A tryptophan in a loop of the rhamnosyl O-methyltransferase from Mycobacterium bovis is the landmark of this site, which also includes other aromatic residues, leucines and several basic side chains. The binder was a helical minibinder of 78 residues. All structures and changes in binding described here were computed, not measured.

Target sequence: EEYHKWYYGNLVWTKTTYMGINCWKSVSDMWNYQEILSELQPSLVIEFGTRYGGSAVYFANIMRQIGQPFKVLTVDNSHKALDPRARREPDVLFVESSSTDPAIAEQIQRLKNEYPGKIFAILDSDHSMNHVLAEMKLLRPLLSAGDYLVVEDSNINGHPVLPGFGPGPYEAIEAYEDEFPNDYKHDAERENKFGWTSAPNGFLIRN

Starting binder sequence: MSPEDREAKKVLIRAFFRKYGMNPDRALDTDQDIANLFDLVLDMDSDDDELYAFLAEEVDDPEVLRLFRRLAREFRAR

Predicted complex (target, then binder):
């Protein structure tokens, strides 16, 4: 917990890049993600929250090394921060939309038909409980048994950073599980592997 | 970005860092870094009036606080 507070309080994650593109994620979480992708072997990677595009490029490069047909879908309400180098990535579909727009669910269903297989999804677009809960609910009919969901930024609002921030992704996970208690199994080994994560309670395996 | 906006953003970013116990001495070396971090402050914010009140406890300069109002409106309009 002391390392987590130091890492976050010094904004180390805002200085992290992938292939020269800003990638504002914890490096230990990114290592977990590549291990998950290798084990899961998904055909579709879904990211809500593109920002600079560094993580989308990362997911595409990992999946390309795995070597099965795949697509990365990354959704953000604004492409103003999107790095031109990320835009050139051929295996990423960049969509400018609200992540809770029903049209996004329709687009994901079309991609599932084109890229059948397992899905890795990661939520990283908004820090409000209500928005994250809406994203989880949008994905509910789209994710099947064995698919993987990561809910990032659940460390805010006192878990353990930014105490007093207000309900965020951690509380969204709690609210979701109160309503749908059997949808996910928590991957405690991944969550605890490096002693800290930006996604406490947020490593979820669809039942 | 105008020099006035850049300095206001730096003051507001550092006030946010202090209020949340983050490092106020983090270097703010480029206009892009400053813009990115100010956008982060507003992206994390769910209510601009609450953020204004929160930051006003740390920031004494009424000009910086007035600039926050304009900068937040411009951010939300994008």
């Amino acid at each position: 917990e002391e390392y987590h507070k130091w890492y976050y309080g010094n904004l180390v994650w805002t200085k992290t890049t992938y292939m020269g593109i800003n990638c504002w994620k914890s490096v230990s979480d990114m290592w977990n993600y590549q291990e998950i992708l290798s084990e899961l072997q998904p055909s579709l990677v879904i990211e809500f929250g593109t920002r600079y595009g560094g993580s989308a490029v990362y997911f595409a490069n990992i999946m390309r090394q795995i070597g099965q047909p795949f697509k990365v879908l990354t959704v953000d309400n604004s492409h103003k921060a999107l790095d031109p180098r990320a835009r050139r990535e051929p295996d990423v579909l960049f969509v400018e939309s609200s992540s809770t727009d029903p049209a996004i669910a329709e687009q994901i269903q079309r991609l599932k038909n084109e890229y059948p297989g397992k899905i890795f999804a990661i939520l990283d677009s908004d820090h409000s409980m209500n928005h994250v809960l809406a994203e989880m609910k949008l994905l509910r009919p789209l994710l099947s048994a064995g698919d993987y969901l990561v809910v990032e930024d659940s460390n805010i609002n006192g878990h353990p950073v930014l105490p007093g921030f207000g309900p965020g992704p951690y509380e969204a996970i709690e609210a979701y599980e109160d309503e749908f208690p059997n949808d996910y199994k928590h991957d405690a080994e991944r969550e605890n592997k490096f002693g800290w994560t930006s996604a406490p309670n947020g490593f979820l395996i669809r039942n | 970005m105008s020099p006035e906006d850049r300095e206001a953003k730096k003051v507001l970013i550092r006030a946010f860092f202090r209020k949340y116990g983050m490092n106020p001495d983090r270097a703010l070396d480029t206009d892009q870094d400053i813009a990115n971090l100010f956008d982060l402050v507003l992206d994390m914010d769910s209510d601009d009036d609450e953020l204004y009140a929160f930051l006003a406890e740390e920031v004494d300069d009424p000009e910086v606080l007035r600039l926050f109002r304009r900068l937040a409106r411009e951010f939300r309009a994008r």

### Candidate 1

Y20I/N36Y/L37F reduced predicted binding relative to the start. Originally, binder Tyr20 in helix 1 lay against target Leu162 and Phe165. In helix 2, Asn36 touched target Trp24 and hydrogen-bonded to Tyr52, while binder Leu37 met target Thr14. The variant could not be placed reliably, so crowding by two new rings is only a possible explanation.

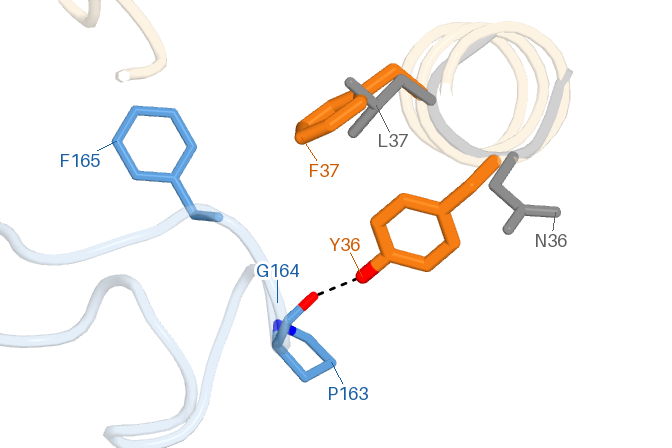
N36Y and L37F near target Pro163, Gly164 and Phe165, with the old binder overlaid on the new pose (old side chains gray, new orange, target blue). The close-ups each come from a single predicted structure, whose polar contacts are dashed; the text follows the consensus of the predictions, so the two can differ.

### Candidate 2

With D33E/F75Y, predicted binding was essentially unchanged. The longer Glu33 in binder helix 2 just reached target Lys15, whereas aspartate had made no lasting contact. Neither ring at position 75 in helix 4 engaged the target, and the start remained the running best.

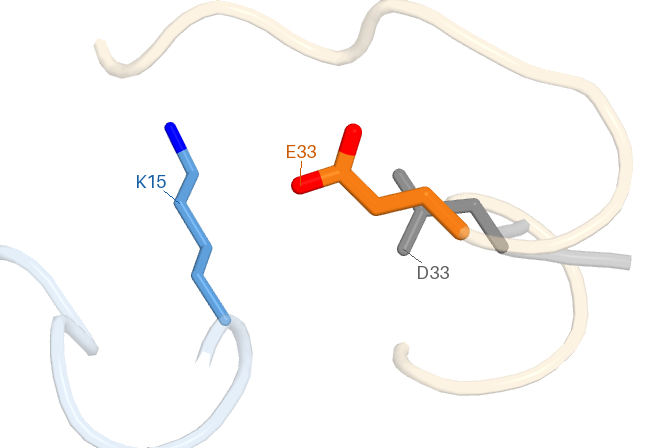
D33E beside target Lys15.

### Candidate 3

D33E/D45V improved predicted binding and became the running best. Glu33 again grazed target Lys15. In a binder loop, Val45 settled against target Phe165, where Asp45 had lacked a stable partner. A nonpolar side chain suits a phenyl ring, making valine the likelier contributor, although it was not tested alone.

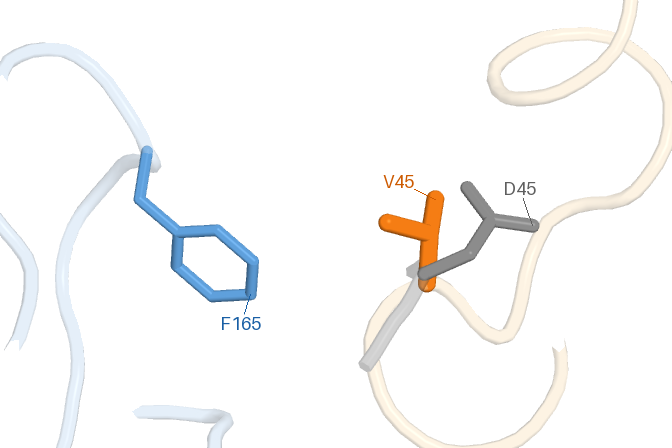
D45V beside target Phe165.

### Candidate 4

Predicted affinity was probably lower for L37N/V45F, which was dropped. Binder Leu37 had rested on target Thr14, but the polar asparagine only brushed Thr14 and Leu11. Phe45 lost valine's contact with target Phe165, suggesting that a larger hydrophobic group need not fit better.

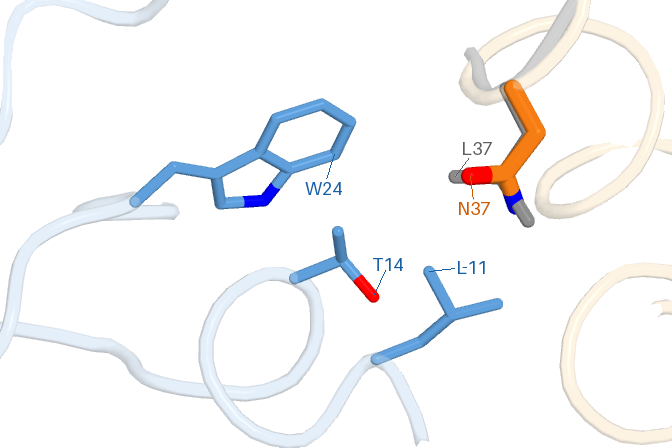
L37N with target Leu11, Thr14 and Trp24.

### Candidate 5

P24A/L40F was computed to be favorable and was carried forward. Unlike proline, Ala24 in the binder loop lightly touched target Leu11, and binder Ala27 gained packing there too, perhaps because the loop could relax. In helix 2, Phe40 met target Trp13 and Trp24 as leucine had, while binder Asn36 lost its hydrogen bond. Either substitution could have supplied the gain.

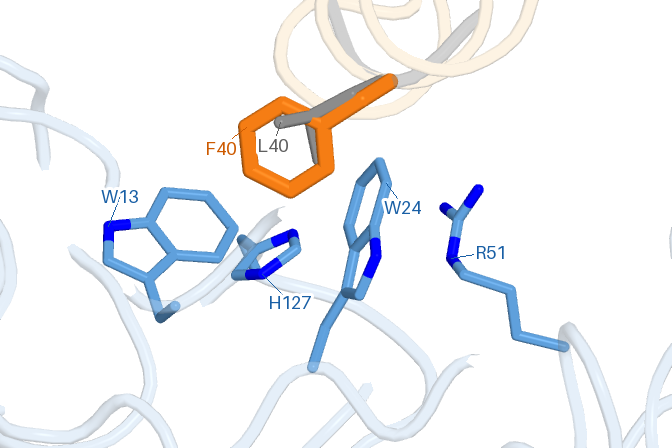
L40F among target Trp13, Trp24, Arg51 and His127.

### Candidate 6

F17Y/N36Y/R78Q sharply reduced predicted binding. In the running best, Phe17 in helix 1 contacted target Leu11, Asn36 sat against target Trp24 and Tyr52, and the terminal Arg78 lay near target Lys80. No dependable pose emerged for the variant. Any relief of charge repulsion may have been outweighed by the difficulty of fitting the tyrosines.

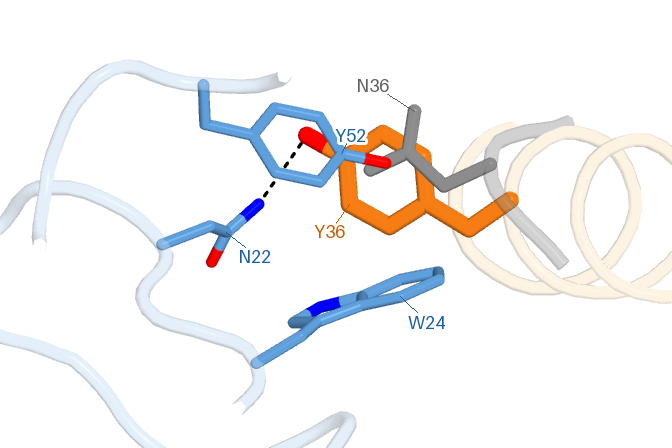
N36Y with target Asn22, Trp24 and Tyr52.

### Candidate 7

Predicted affinity was far lower with F17I/M44E. Binder Phe17 had covered target Leu11, and Met44 in helix 2 had lain against target His127 and Phe165. The new contacts were too uncertain to read, but removing a ring and putting a charge into nonpolar packing could both be costly.

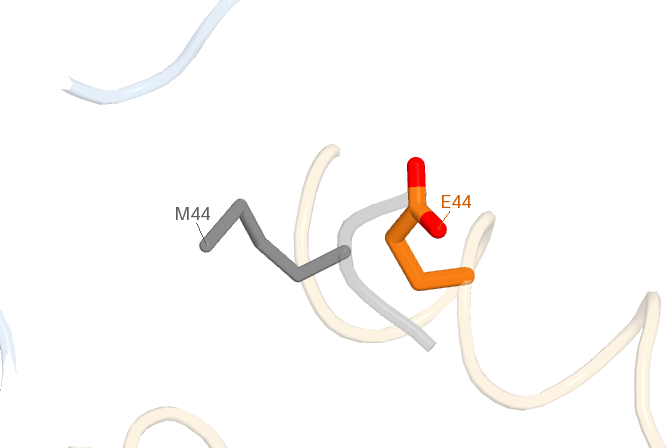
M44E, with the old binder overlaid on the new pose and no target residue near enough to draw.

### Candidate 8

E33D/F40L/F75Y gave higher predicted affinity and became the running best, restoring two starting residues. Asp33 retained the salt bridge that Glu33 had by then formed with target Lys15, and added packing against it. Leu40 kept both target tryptophans as partners, while the Asn36 hydrogen bond to target Tyr52 and the Leu37 contact with target Thr14 returned. The smaller leucine may have let helix 2 seat better.

Binder Tyr75 also met target Lys80, with a hydrogen bond involving backbone, where phenylalanine had made no lasting contact. The individual contributions could not be separated.

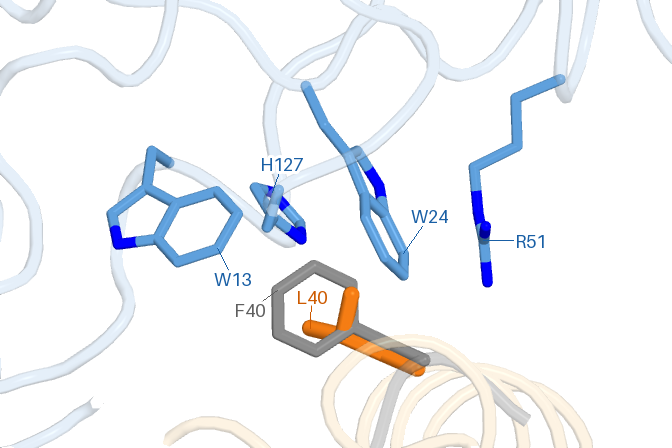
F40L among target Trp13, Trp24, Arg51 and His127.

### Candidate 9

Y20K/M22H was computed to be strongly unfavorable. Binder Lys20 only skimmed target Leu162 and Phe165, where tyrosine had packed, and Met44 also lost target Phe165. In the binder loop, His22 kept methionine's contacts with target Tyr8, Gly9 and Leu11 and added Leu162. Both replacements are more polar, which plausibly suited this hydrophobic surface poorly.

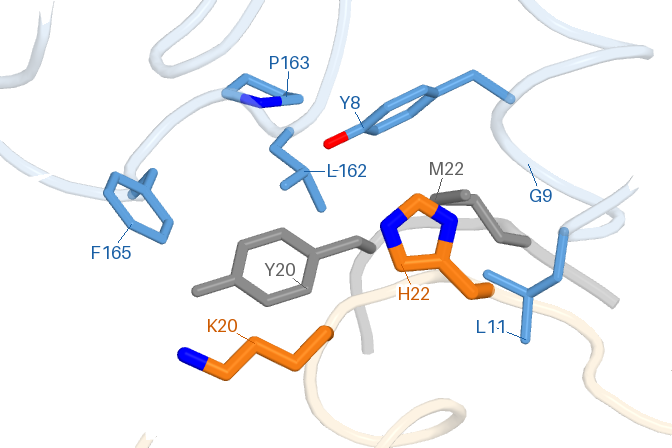
M22H and Y20K with target Tyr8, Gly9, Leu11, Leu162, Pro163 and Phe165.

### Candidate 10

Predicted binding was greatly reduced by N23Y/D29E/N36V. In the binder loop, Tyr23 preserved the main-chain hydrogen bond to target Gly9, but Glu29 lost aspartate's salt bridge to target Lys15. Val36 still touched target Trp24 but had no polar side chain to offer Tyr52. Those two lost polar links may explain the drop.

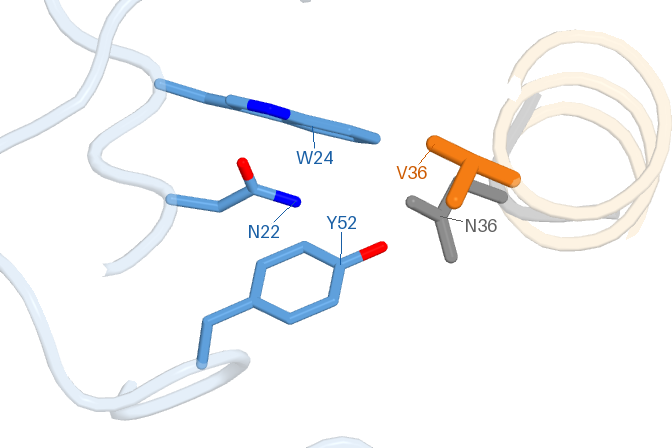
N36V with target Asn22, Trp24 and Tyr52.

### Candidate 11

V45E/Y75F lowered predicted affinity. Binder Val45 was by now only grazing target Phe165, and glutamate did likewise, bringing a charge beside the ring. Phe75 stayed against target Lys80 without the hydrogen bond. Binder Asp33 and Leu37 also lost packing, leaving several possible causes.

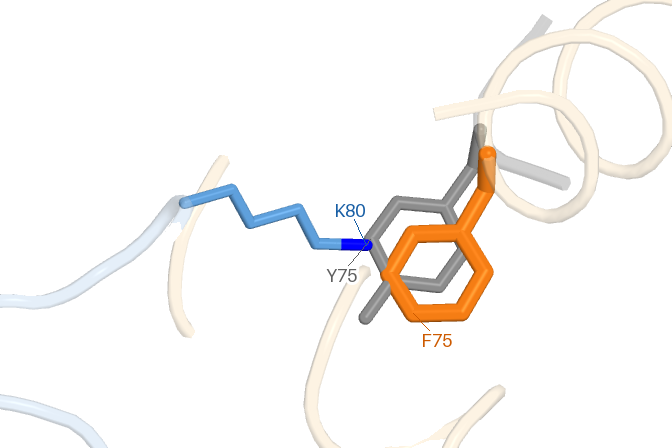
Y75F beside target Lys80.

### Candidate 12

P3E/A35E/L71F left predicted binding about unchanged and was not kept. These positions, in binder helices 1, 2 and 4, had no persistent target contacts before or after, which probably explains their tolerance.

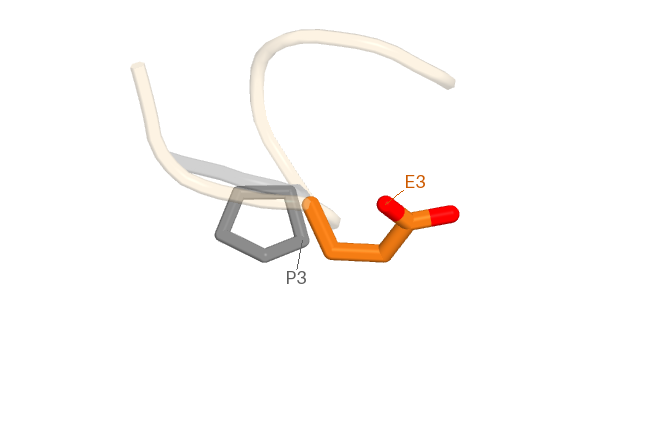
P3E, with no target residue near enough to draw.

### Candidate 13

D33E/V45I/L55F was computed to be unfavorable. Binder Ile45 met target Phe165 more fully than valine, and position 55 in helix 3 stayed out of contact. Glu33 kept the salt bridge to target Lys15 but lost its packing. Binder Asp29 lost its own bridge and Tyr75 left target Lys80, so scattered losses may have outweighed one closer contact.

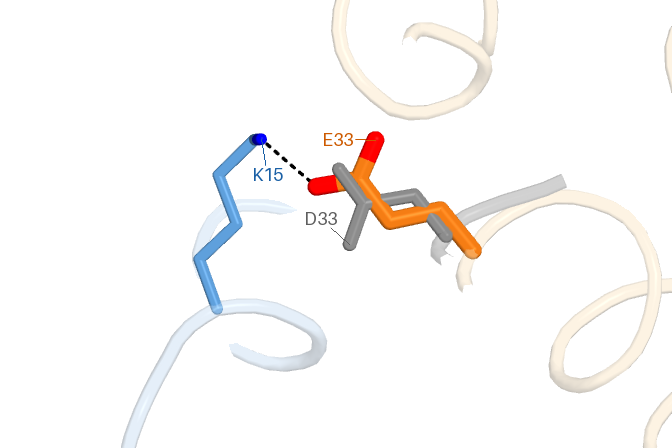
D33E beside target Lys15.

### Candidate 14

M22R/A24D/Y75Q gave much lower predicted affinity, and no trustworthy placement. Binder Met22 and Ala24 had bordered target Leu11, an unpromising neighbor for two new charges. Glutamine also replaced the ring that had met target Lys80, so the loop cannot take sole blame.

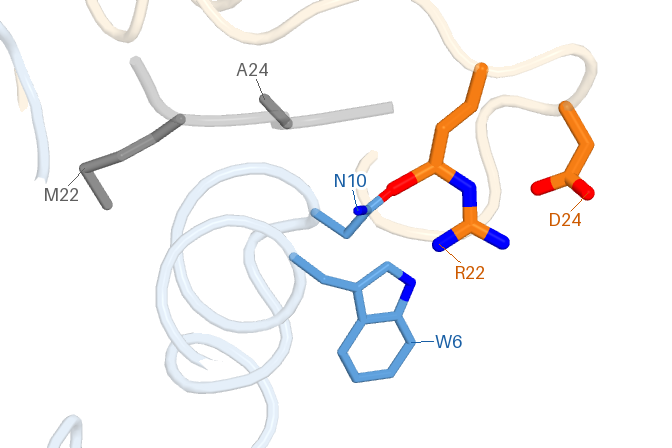
M22R and A24D near target Trp6 and Asn10, with the old binder overlaid on the new pose.

### Candidate 15

Predicted binding was roughly unchanged by A53R/Y75F, which was not adopted. Position 53 in binder helix 3 remained uninvolved, while Phe75 lost the hydrogen bond and most of the contact with target Lys80. This hints that the tyrosine hydroxyl was dispensable and that V45E was the greater liability in candidate 11.

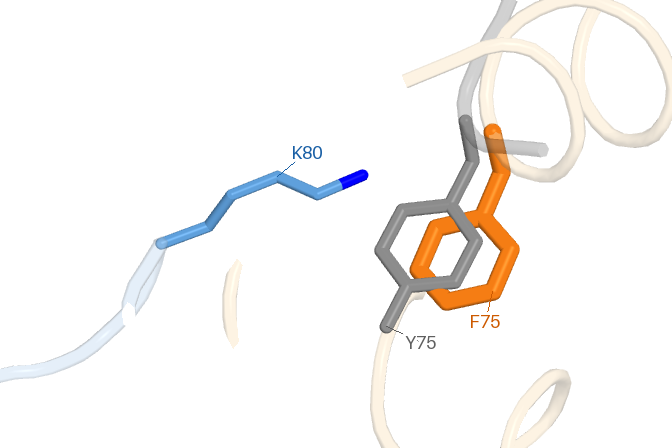
Y75F beside target Lys80.

### The overall best

Candidate 8 was the overall best, differing from the start by P24A/D45V/F75Y. Its predicted binding was greatly improved over the start, and its interface was modelled with moderate confidence.

Final binder sequence: MSPEDREAKKVLIRAFFRKYGMNADRALDTDQDIANLFDLVLDMVSDDDELYAFLAEEVDDPEVLRLFRRLAREYRAR

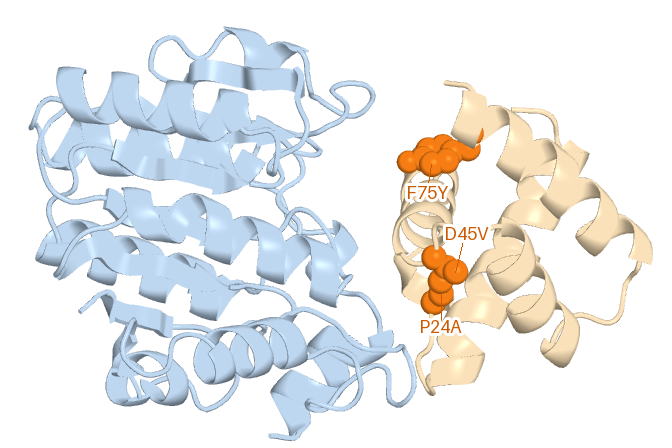
The final complex, with the target pale blue, the binder pale orange and side chains that differ from the start as orange spheres.

The predictions favor hydrophobic coverage: binder Phe17, Met22 and Ala27 around target Leu11, Tyr20 and Met44 on target Phe165 with Val45 nearby, and Leu40 against target Trp13 and Trp24. Binder Leu37 adds packing on target Thr14, and an aromatic residue at 75 sits by target Lys80.

For polar contacts, they favor binder Asn36 at target Tyr52 and the short acids Asp29 and Asp33 at target Lys15. The best model also pairs Asp43 with target Arg51 and the Asn23 backbone with target Gly9.

Because substitutions came in groups, the cautions are inferences: avoid charge at binder positions 20, 22, 24, 44 and 45, tyrosine or valine at 36, and replacing Phe17 or Leu37.